# Reshaping a nanobody against an ACB domain-containing protein

Our starting design is a 116-residue nanobody that sits across both ends of its target, an ACB domain-containing protein.

Target sequence: MRYTSAQFDKAVATVGQLPKDGPVKPSQPDQLVFYGLYKQATVGDVNTSRPGMMDFVGKAKWDAWKNNEGLSSDDAKSKYVEAFLDILAKNDNEEGAKYKAEIEFA

Starting nanobody: QLQLVESGGGLVQAGGSLRLSCTASGSMFTAGWFRQGPGKEREFVAVIEPDGVTTYYVDSVKGRFTISRDNAKNTLYLQMNSLKSEDTAVYYCAAVKSKSYPRGYWGKGTRVTVSS

The two are predicted to dock like this:
Amino acid sequence: MRYTSAQFDKAVATVGQLPKDGPVKPSQPDQLVFYGLYKQATVGDVNTSRPGMMDFVGKAKWDAWKNNEGLSSDDAKSKYVEAFLDILAKNDNEEGAKYKAEIEFA
Amino acid sequence: QLQLVESGGGLVQAGGSLRLSCTASGSMFTAGWFRQGPGKEREFVAVIEPDGVTTYYVDSVKGRFTISRDNAKNTLYLQMNSLKSEDTAVYYCAAVKSKSYPRGYWGKGTRVTVSS
């Protein structure tokens, strides 16, 4: 386990409160990664049936969650924090550096 | 365990300068300063990477504050110039001990009061 639950909680809160017009803009694939890891960390292995034929968004979310099957809660939390910090590292800006510091020192 | 002790706080008039120090009981990886003003939440001020060169600042202190470190002495500094009343806060040193275990450690803080 690389990151703590407190760091995970801070990362989740930060991702959920990102300004839409700010310099940190997770892509749609990034958002699915966050969703899947969040569900694995908080619920565990996928426990629902894959959504039906016409629910393309639901399928994508379910698949993102299923992709993490077998990860422990602690490992999923750590991977969530790592994924967000990787995004921050790609976009070398002061807002991202603030978020990184807040998460690291949570 | 990493223990962090801040010093250098005090009372200063607006426009003045102060230099804060933070001595660690061992080596620090990423290190930085946070502050908490009266009735406010703790906020990020500045961070410096182990290279001693890569730094980031909150916008409100850019050009006025300089973060630095002396890795041989396990010491972190914050040079605060052109101080304003809104800089009044308790300033906290924070550090991560290693890259492989990035757990944050905090000092108890040093009080800075900027009078107008």

All structures and binding outcomes here are computed, not measured. Numbering is sequential along each chain, not by antibody convention.

The binder's Phe34, Ala94, Val96 and Trp106 gather around target Phe105. Along the same target helix, binder Phe44 rests against Lys98 and Ala101, while binder Glu49 forms a salt bridge with Lys100. Binder Tyr56 and Tyr57 hydrogen-bond to target Asp92 and Glu94, respectively. The binder loop carrying Lys99, Pro102 and Arg103 meets the target's N-terminal segment.

Each variant is built from, and compared with, the best design so far: the reference.

## Variant 1: Gly32Trp and Val96Met

What would you expect from Gly32Trp with Val96Met?

Result: Expect weaker binding. In the reference, binder Gly32 grazes target Phe105 and binder Val96 packs against it. The variant cannot be placed reliably. Two larger side chains may crowd that ring, and neither is kept.

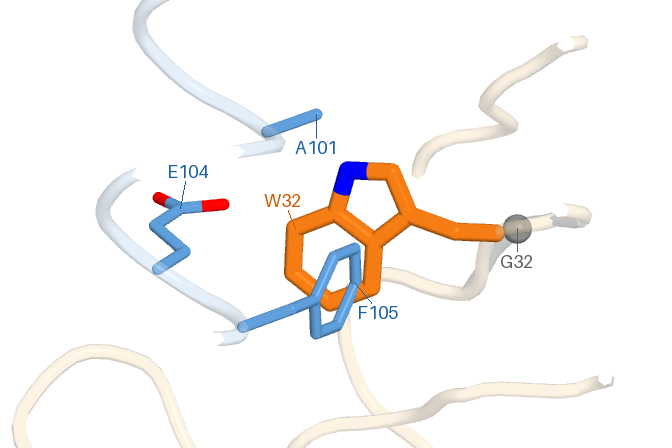
Gly32Trp, overlaid on the earlier pose near target Ala101, Glu104 and Phe105, with the old residue gray, the new orange and the target's residues blue. The close-ups each come from a single predicted structure, whose polar contacts are dashed; only those that persist from model to model count as bonds in the text.

## Variant 2: Glu49Leu and Thr55Ile

Good or bad for binding: Glu49Leu with Thr55Ile?

Result: Bad, by prediction, so the reference stays. Leucine cannot keep binder Glu49's salt bridge to target Lys100, and isoleucine replaces a threonine that only brushes target Glu94. With no dependable pose, we cannot tell which change matters.

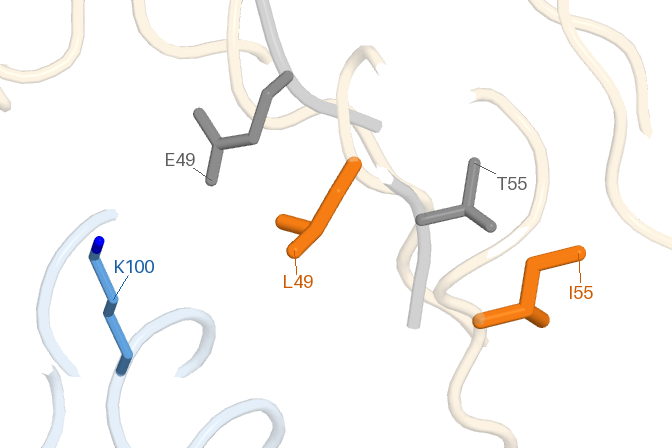
Glu49Leu and Thr55Ile, shown with target Lys100.

## Variant 3: Glu49Met and Val96Ile

How does Glu49Met with Val96Ile compare with the reference?

Result: It is predicted to outperform it by far, and becomes the reference. Where valine meets only target Phe105, Ile96 also reaches target Glu104. Binder Met49 gives up the salt bridge and finds no steady partner. Elsewhere, binder Thr30 gains packing on target Phe105, and binder Arg103 hydrogen-bonds to the backbone of target Arg2. Isoleucine's extra carbon plausibly improves the fit, but the two mutations cannot be credited separately.

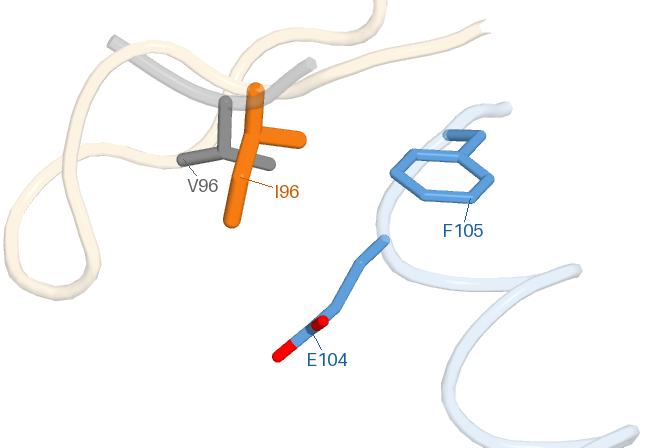
Val96Ile beside target Glu104 and Phe105.

## Variant 4: Ile96Arg and Gly104Ala

Does the binder hold more tightly with Ile96Arg and Gly104Ala?

Result: No; predicted binding is far weaker, and both are dropped. Arg96 keeps isoleucine's packing partners and adds a salt bridge to target Glu104, while binder Ala104 presses on target Phe105, which glycine only skims. However, binder Phe34 loses target Glu102, and binder Arg103 loses target Arg2 and Thr4. The local gains seem to come at the expense of the wider fit.

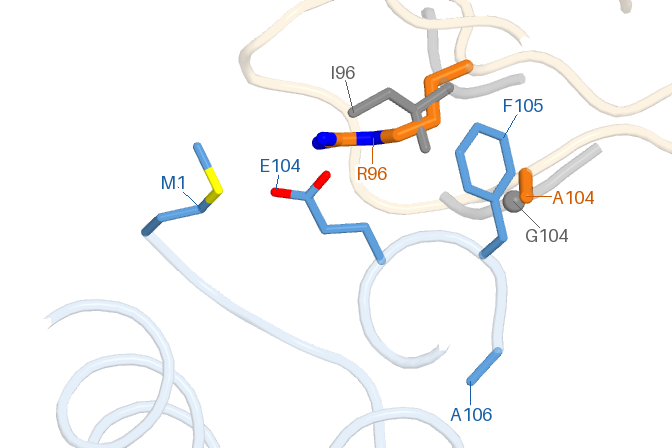
Ile96Arg and Gly104Ala among target Met1, Glu104, Phe105 and Ala106.

## Variant 5: Lys99Tyr

Does Lys99Tyr weaken or strengthen the grip?

Result: It greatly weakens the modelled grip and is discarded. Binder Lys99 has no steady target contact in this reference, and the tyrosine variant has no trustworthy pose, so the contacts do not explain the loss.

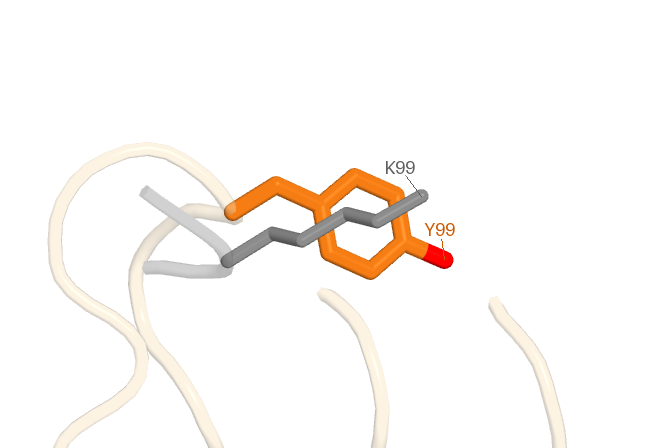
Lys99Tyr, with no target residue close enough to draw.

## Variant 6: Ala31Met and Thr55Asn

What should we expect from Ala31Met with Thr55Asn?

Result: Expect much weaker binding; neither is kept. Binder Met31, like alanine, hardly reaches target Phe105. Binder Asn55 loses threonine's light touch on target Glu94, and binder Tyr57 loses its backbone hydrogen bond to that residue. This may cost more than binder Phe44 gains by newly packing against target Glu102.

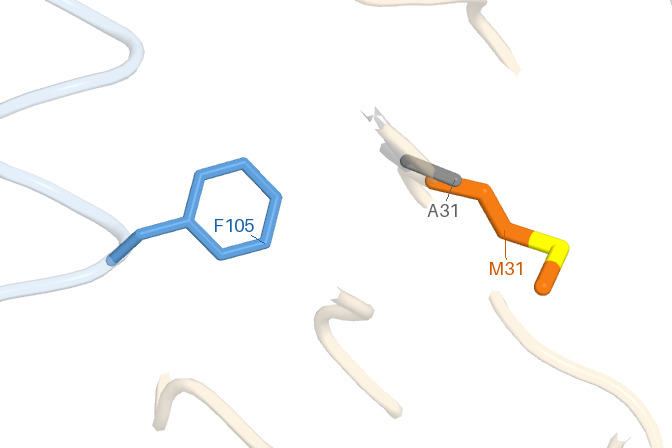
Ala31Met near target Phe105.

## Variant 7: Lys99Glu

Is Lys99Glu good or bad for binding?

Result: Good, the model says, and this is our new reference. Unlike the unengaged lysine, Glu99 makes a backbone hydrogen bond to target Arg2 and a salt bridge with target Lys100. Binder Pro102 also gains packing on target Glu104. A negative charge probably suits a position near two positive target residues.

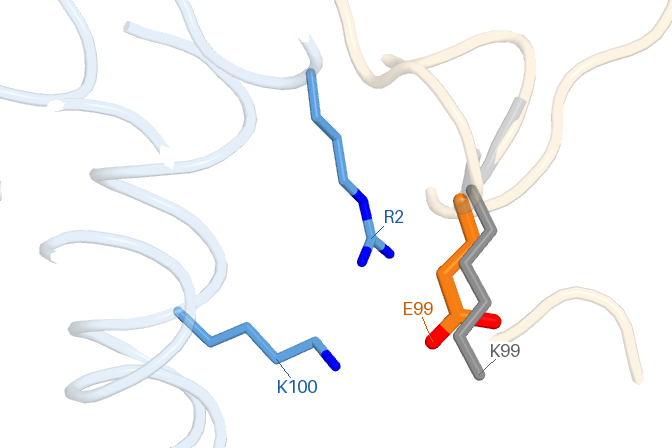
Lys99Glu with target Arg2 and Lys100.

## Variant 8: Ile96Arg

How does Ile96Arg alone measure up to the reference?

Result: It is predicted to fall far short, so isoleucine stays. Ile96 packs against target Glu104 and Phe105, whereas the arginine variant finds no convincing placement. With the mutation isolated, we can infer that a long, charged side chain fits poorly beside the aromatic ring.

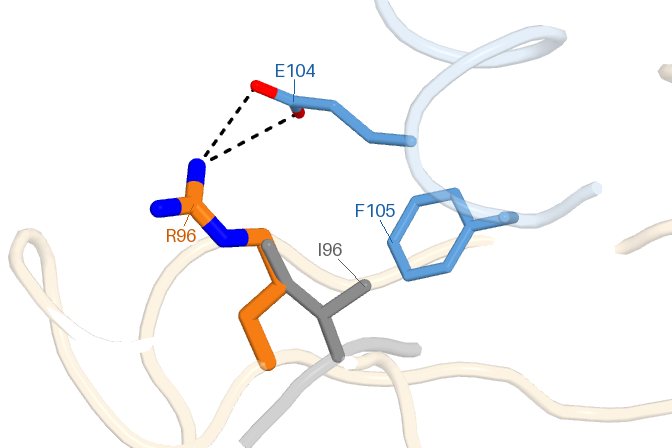
Ile96Arg next to target Glu104 and Phe105.

## Variant 9: Gly32Asn and Tyr56Thr

Is binding tighter with Gly32Asn and Tyr56Thr?

Result: No; computed binding is far weaker, and the reference stands. Binder Tyr56 hydrogen-bonds to target Asp92 and lies against Asp92, Glu94 and Ala97. Threonine may be too short to cover that patch, and asparagine adds bulk near target Phe105. The pose is uncertain, and either mutation could be responsible.

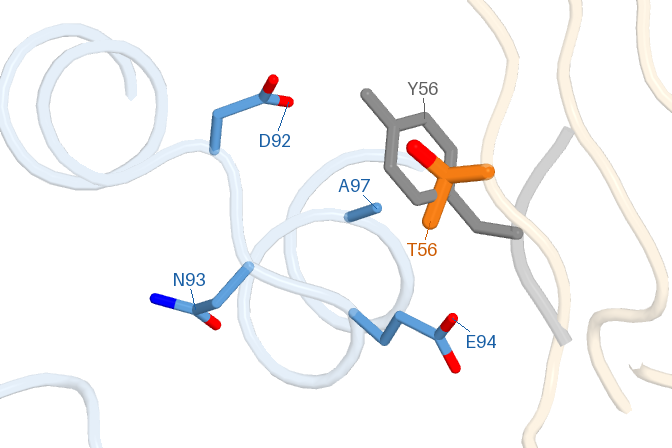
Tyr56Thr with target Asp92, Asn93, Glu94 and Ala97.

## Variant 10: Tyr101Met and Pro102His

Do Tyr101Met and Pro102His loosen or tighten the hold?

Result: They loosen the predicted hold severely and are dropped. Binder Tyr101 rests on target Met1 and Arg2. Binder Pro102 packs against target Tyr3 and Glu104, with a backbone hydrogen bond to Gln7. No reliable pose emerges for the variant; losing both an aromatic face and proline's rigidity may unsettle the loop.

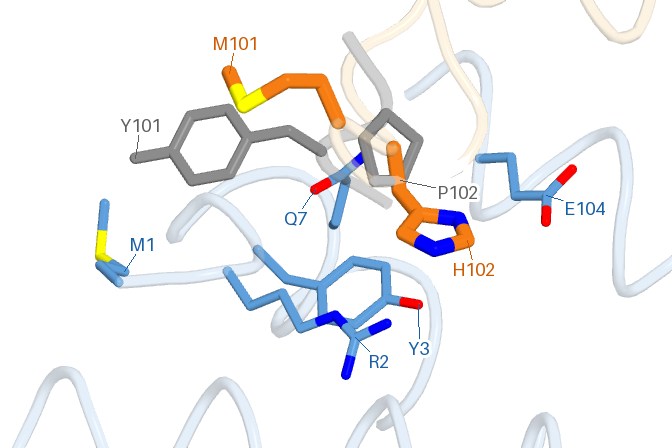
Tyr101Met and Pro102His among target Met1, Arg2, Tyr3, Gln7 and Glu104.

## Variant 11: Glu99Ala

What would you anticipate from Glu99Ala?

Result: Expect far weaker binding, so glutamate stays. Alanine loses both the backbone hydrogen bond to target Arg2 and the salt bridge with target Lys100. Packing also disappears between binder Thr30 and target Phe105, and between binder Tyr56 and target Asp92. Glutamate now outranks lysine, tyrosine and alanine here, suggesting that its charge matters.

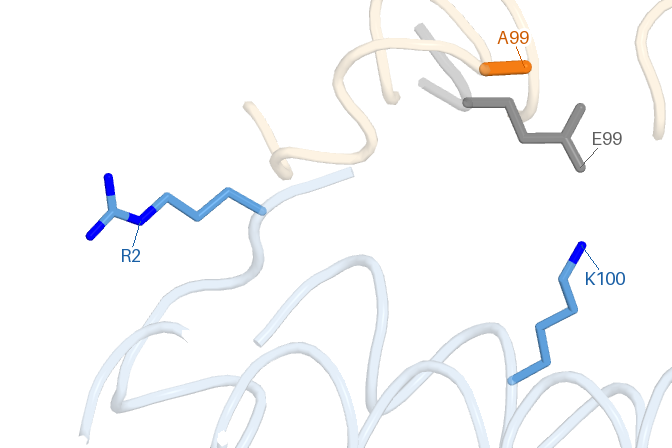
Glu99Ala with target Arg2 and Lys100.

## Variant 12: Ser100Arg

Good or bad for binding: Ser100Arg?

Result: Good, by prediction, and it becomes the reference. Binder Arg100 keeps serine's backbone hydrogen bond to target Arg2. Binder Arg103 gains a hydrogen bond to the backbone of target Met1, while binder Glu99 loses its backbone bond to target Arg2. The new side chain has no evident partner, so the benefit may come from a shift in the loop.

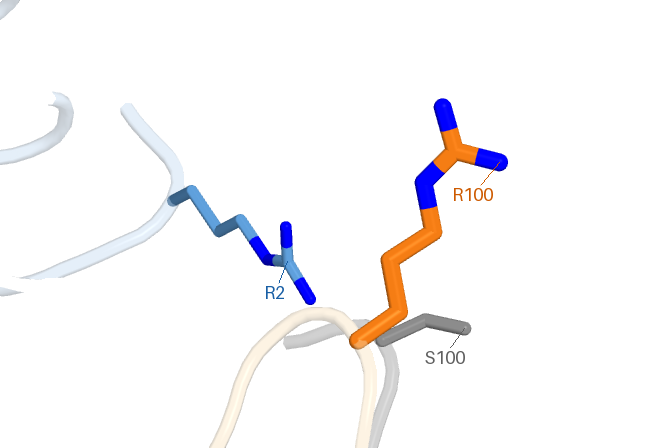
Ser100Arg beside target Arg2.

## Variant 13: Ile96Arg

How does Ile96Arg fare against this updated reference?

Result: It is predicted to underperform by a wide margin and is discarded. Isoleucine's packing on target Glu104 and Phe105 again gives way to an unresolved pose. The altered loop apparently makes arginine no more welcome here.

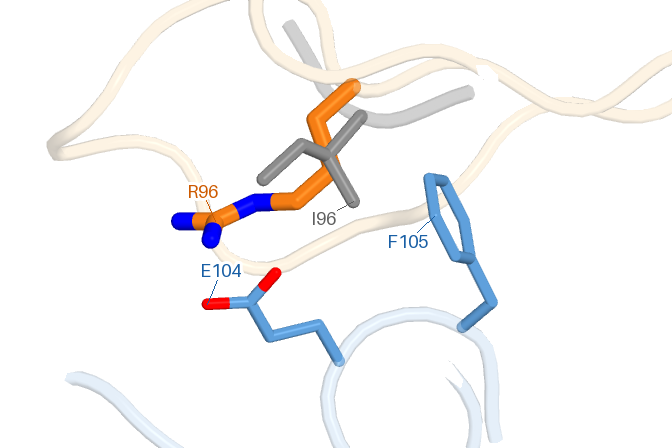
Ile96Arg with target Glu104 and Phe105.

## Variant 14: Lys97Arg and Tyr101Asp

Does the variant with Lys97Arg and Tyr101Asp bind more tightly?

Result: No; modelled binding is much weaker, and neither is kept. Binder Lys97 has no steady target partner, whereas binder Tyr101 covers target Met1 and Arg2. A small, charged aspartate probably cannot replace that ring, although paired mutations and an uncertain pose leave the cause open.

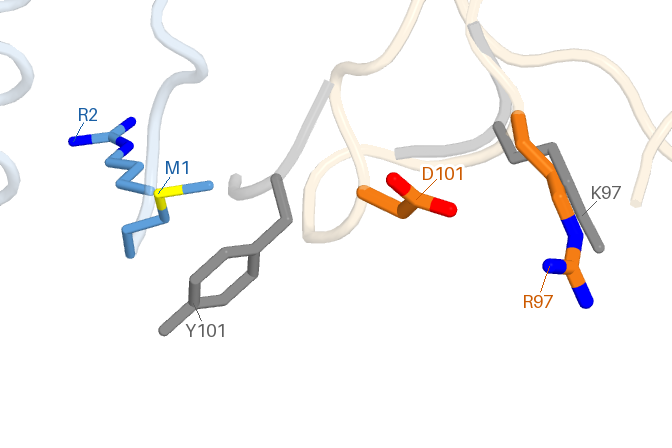
Lys97Arg and Tyr101Asp, overlaid on the earlier pose with target Met1 and Arg2.

## Variant 15: Tyr56Lys

Would you say Tyr56Lys weakens or strengthens the grip?

Result: Neither; the predicted grip is essentially unchanged, and the reference keeps tyrosine. Lysine trades the hydrogen bond and packing at target Asp92 for a salt bridge, and still lies against target Glu94 and Ala97. Binder Phe34 also gains contact with target Ala101. Lysine's long carbon chain and charged tip seem to stand in for the ring and hydroxyl.

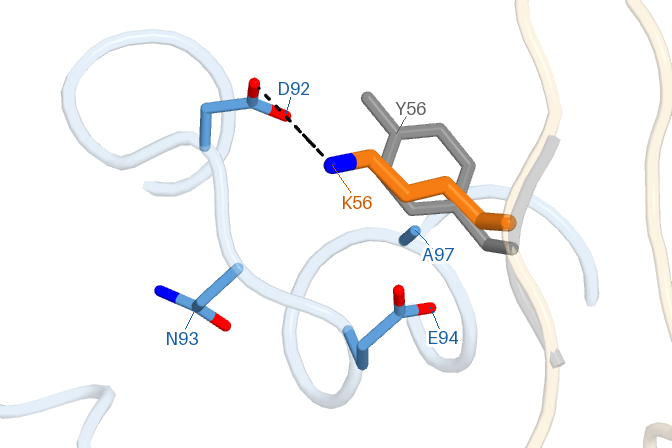
Tyr56Lys with target Asp92, Asn93, Glu94 and Ala97.

## Variant 16: Pro102Ser and Gly104Asn

What would you expect from Pro102Ser with Gly104Asn?

Result: Expect far weaker binding; both are dropped. Binder Pro102 bridges target Tyr3, Gln7 and Glu104, while binder Gly104 lightly touches the target's last three residues. The variant cannot be positioned with confidence. Serine may slacken the loop, or asparagine may crowd the target's C-terminus.

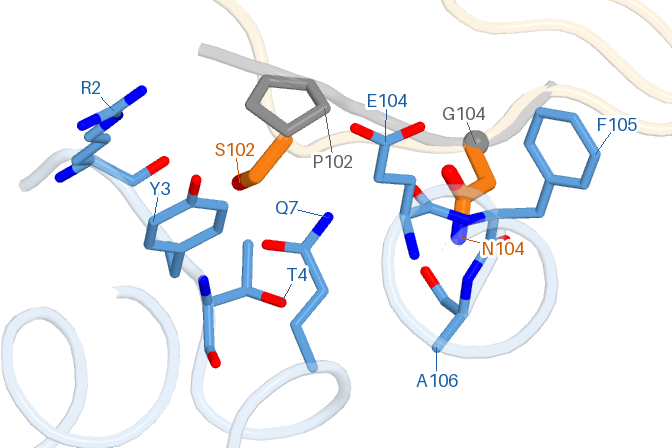
Pro102Ser and Gly104Asn, overlaid on the earlier pose with target Arg2, Tyr3, Thr4, Gln7, Glu104, Phe105 and Ala106.

## What this target wants from a binder

The best design is variant 12, carrying Glu49Met, Val96Ile, Lys99Glu and Ser100Arg. It is predicted to bind far better than the start, with a confidently modelled interface.

Final nanobody: QLQLVESGGGLVQAGGSLRLSCTASGSMFTAGWFRQGPGKEREFVAVIMPDGVTTYYVDSVKGRFTISRDNAKNTLYLQMNSLKSEDTAVYYCAAIKSERYPRGYWGKGTRVTVSS

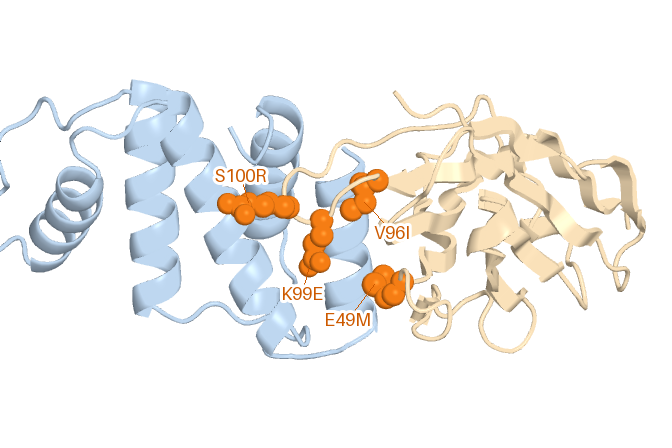
The final complex, with the target pale blue, the binder pale orange and side chains that differ from the start as orange spheres.

The predictions favor a largely hydrophobic cradle for target Phe105, built from binder Thr30, Phe34, Val47, Ala94, Ile96 and Trp106. They disfavor arginine at binder position 96, even though it can form a salt bridge. Enlarging binder Gly32 or Gly104 also looks risky, though both are tested only in pairs.

At the target's acidic Asp92 and Glu94, the predictions favor a long side chain with a polar tip at binder position 56, either tyrosine or lysine. Binder Tyr57 and Lys62 add a backbone hydrogen bond and a salt bridge to target Glu94.

Along the target's N-terminus, they favor a binder loop that combines backbone hydrogen bonds with ring packing: Arg100, Tyr101, Pro102 and Arg103. Every mutation pair that removes this tyrosine or proline fares far worse. Glutamate is the best residue tried at binder position 99, although its salt bridge is not among the final model's main contacts; tyrosine and alanine there are choices to avoid.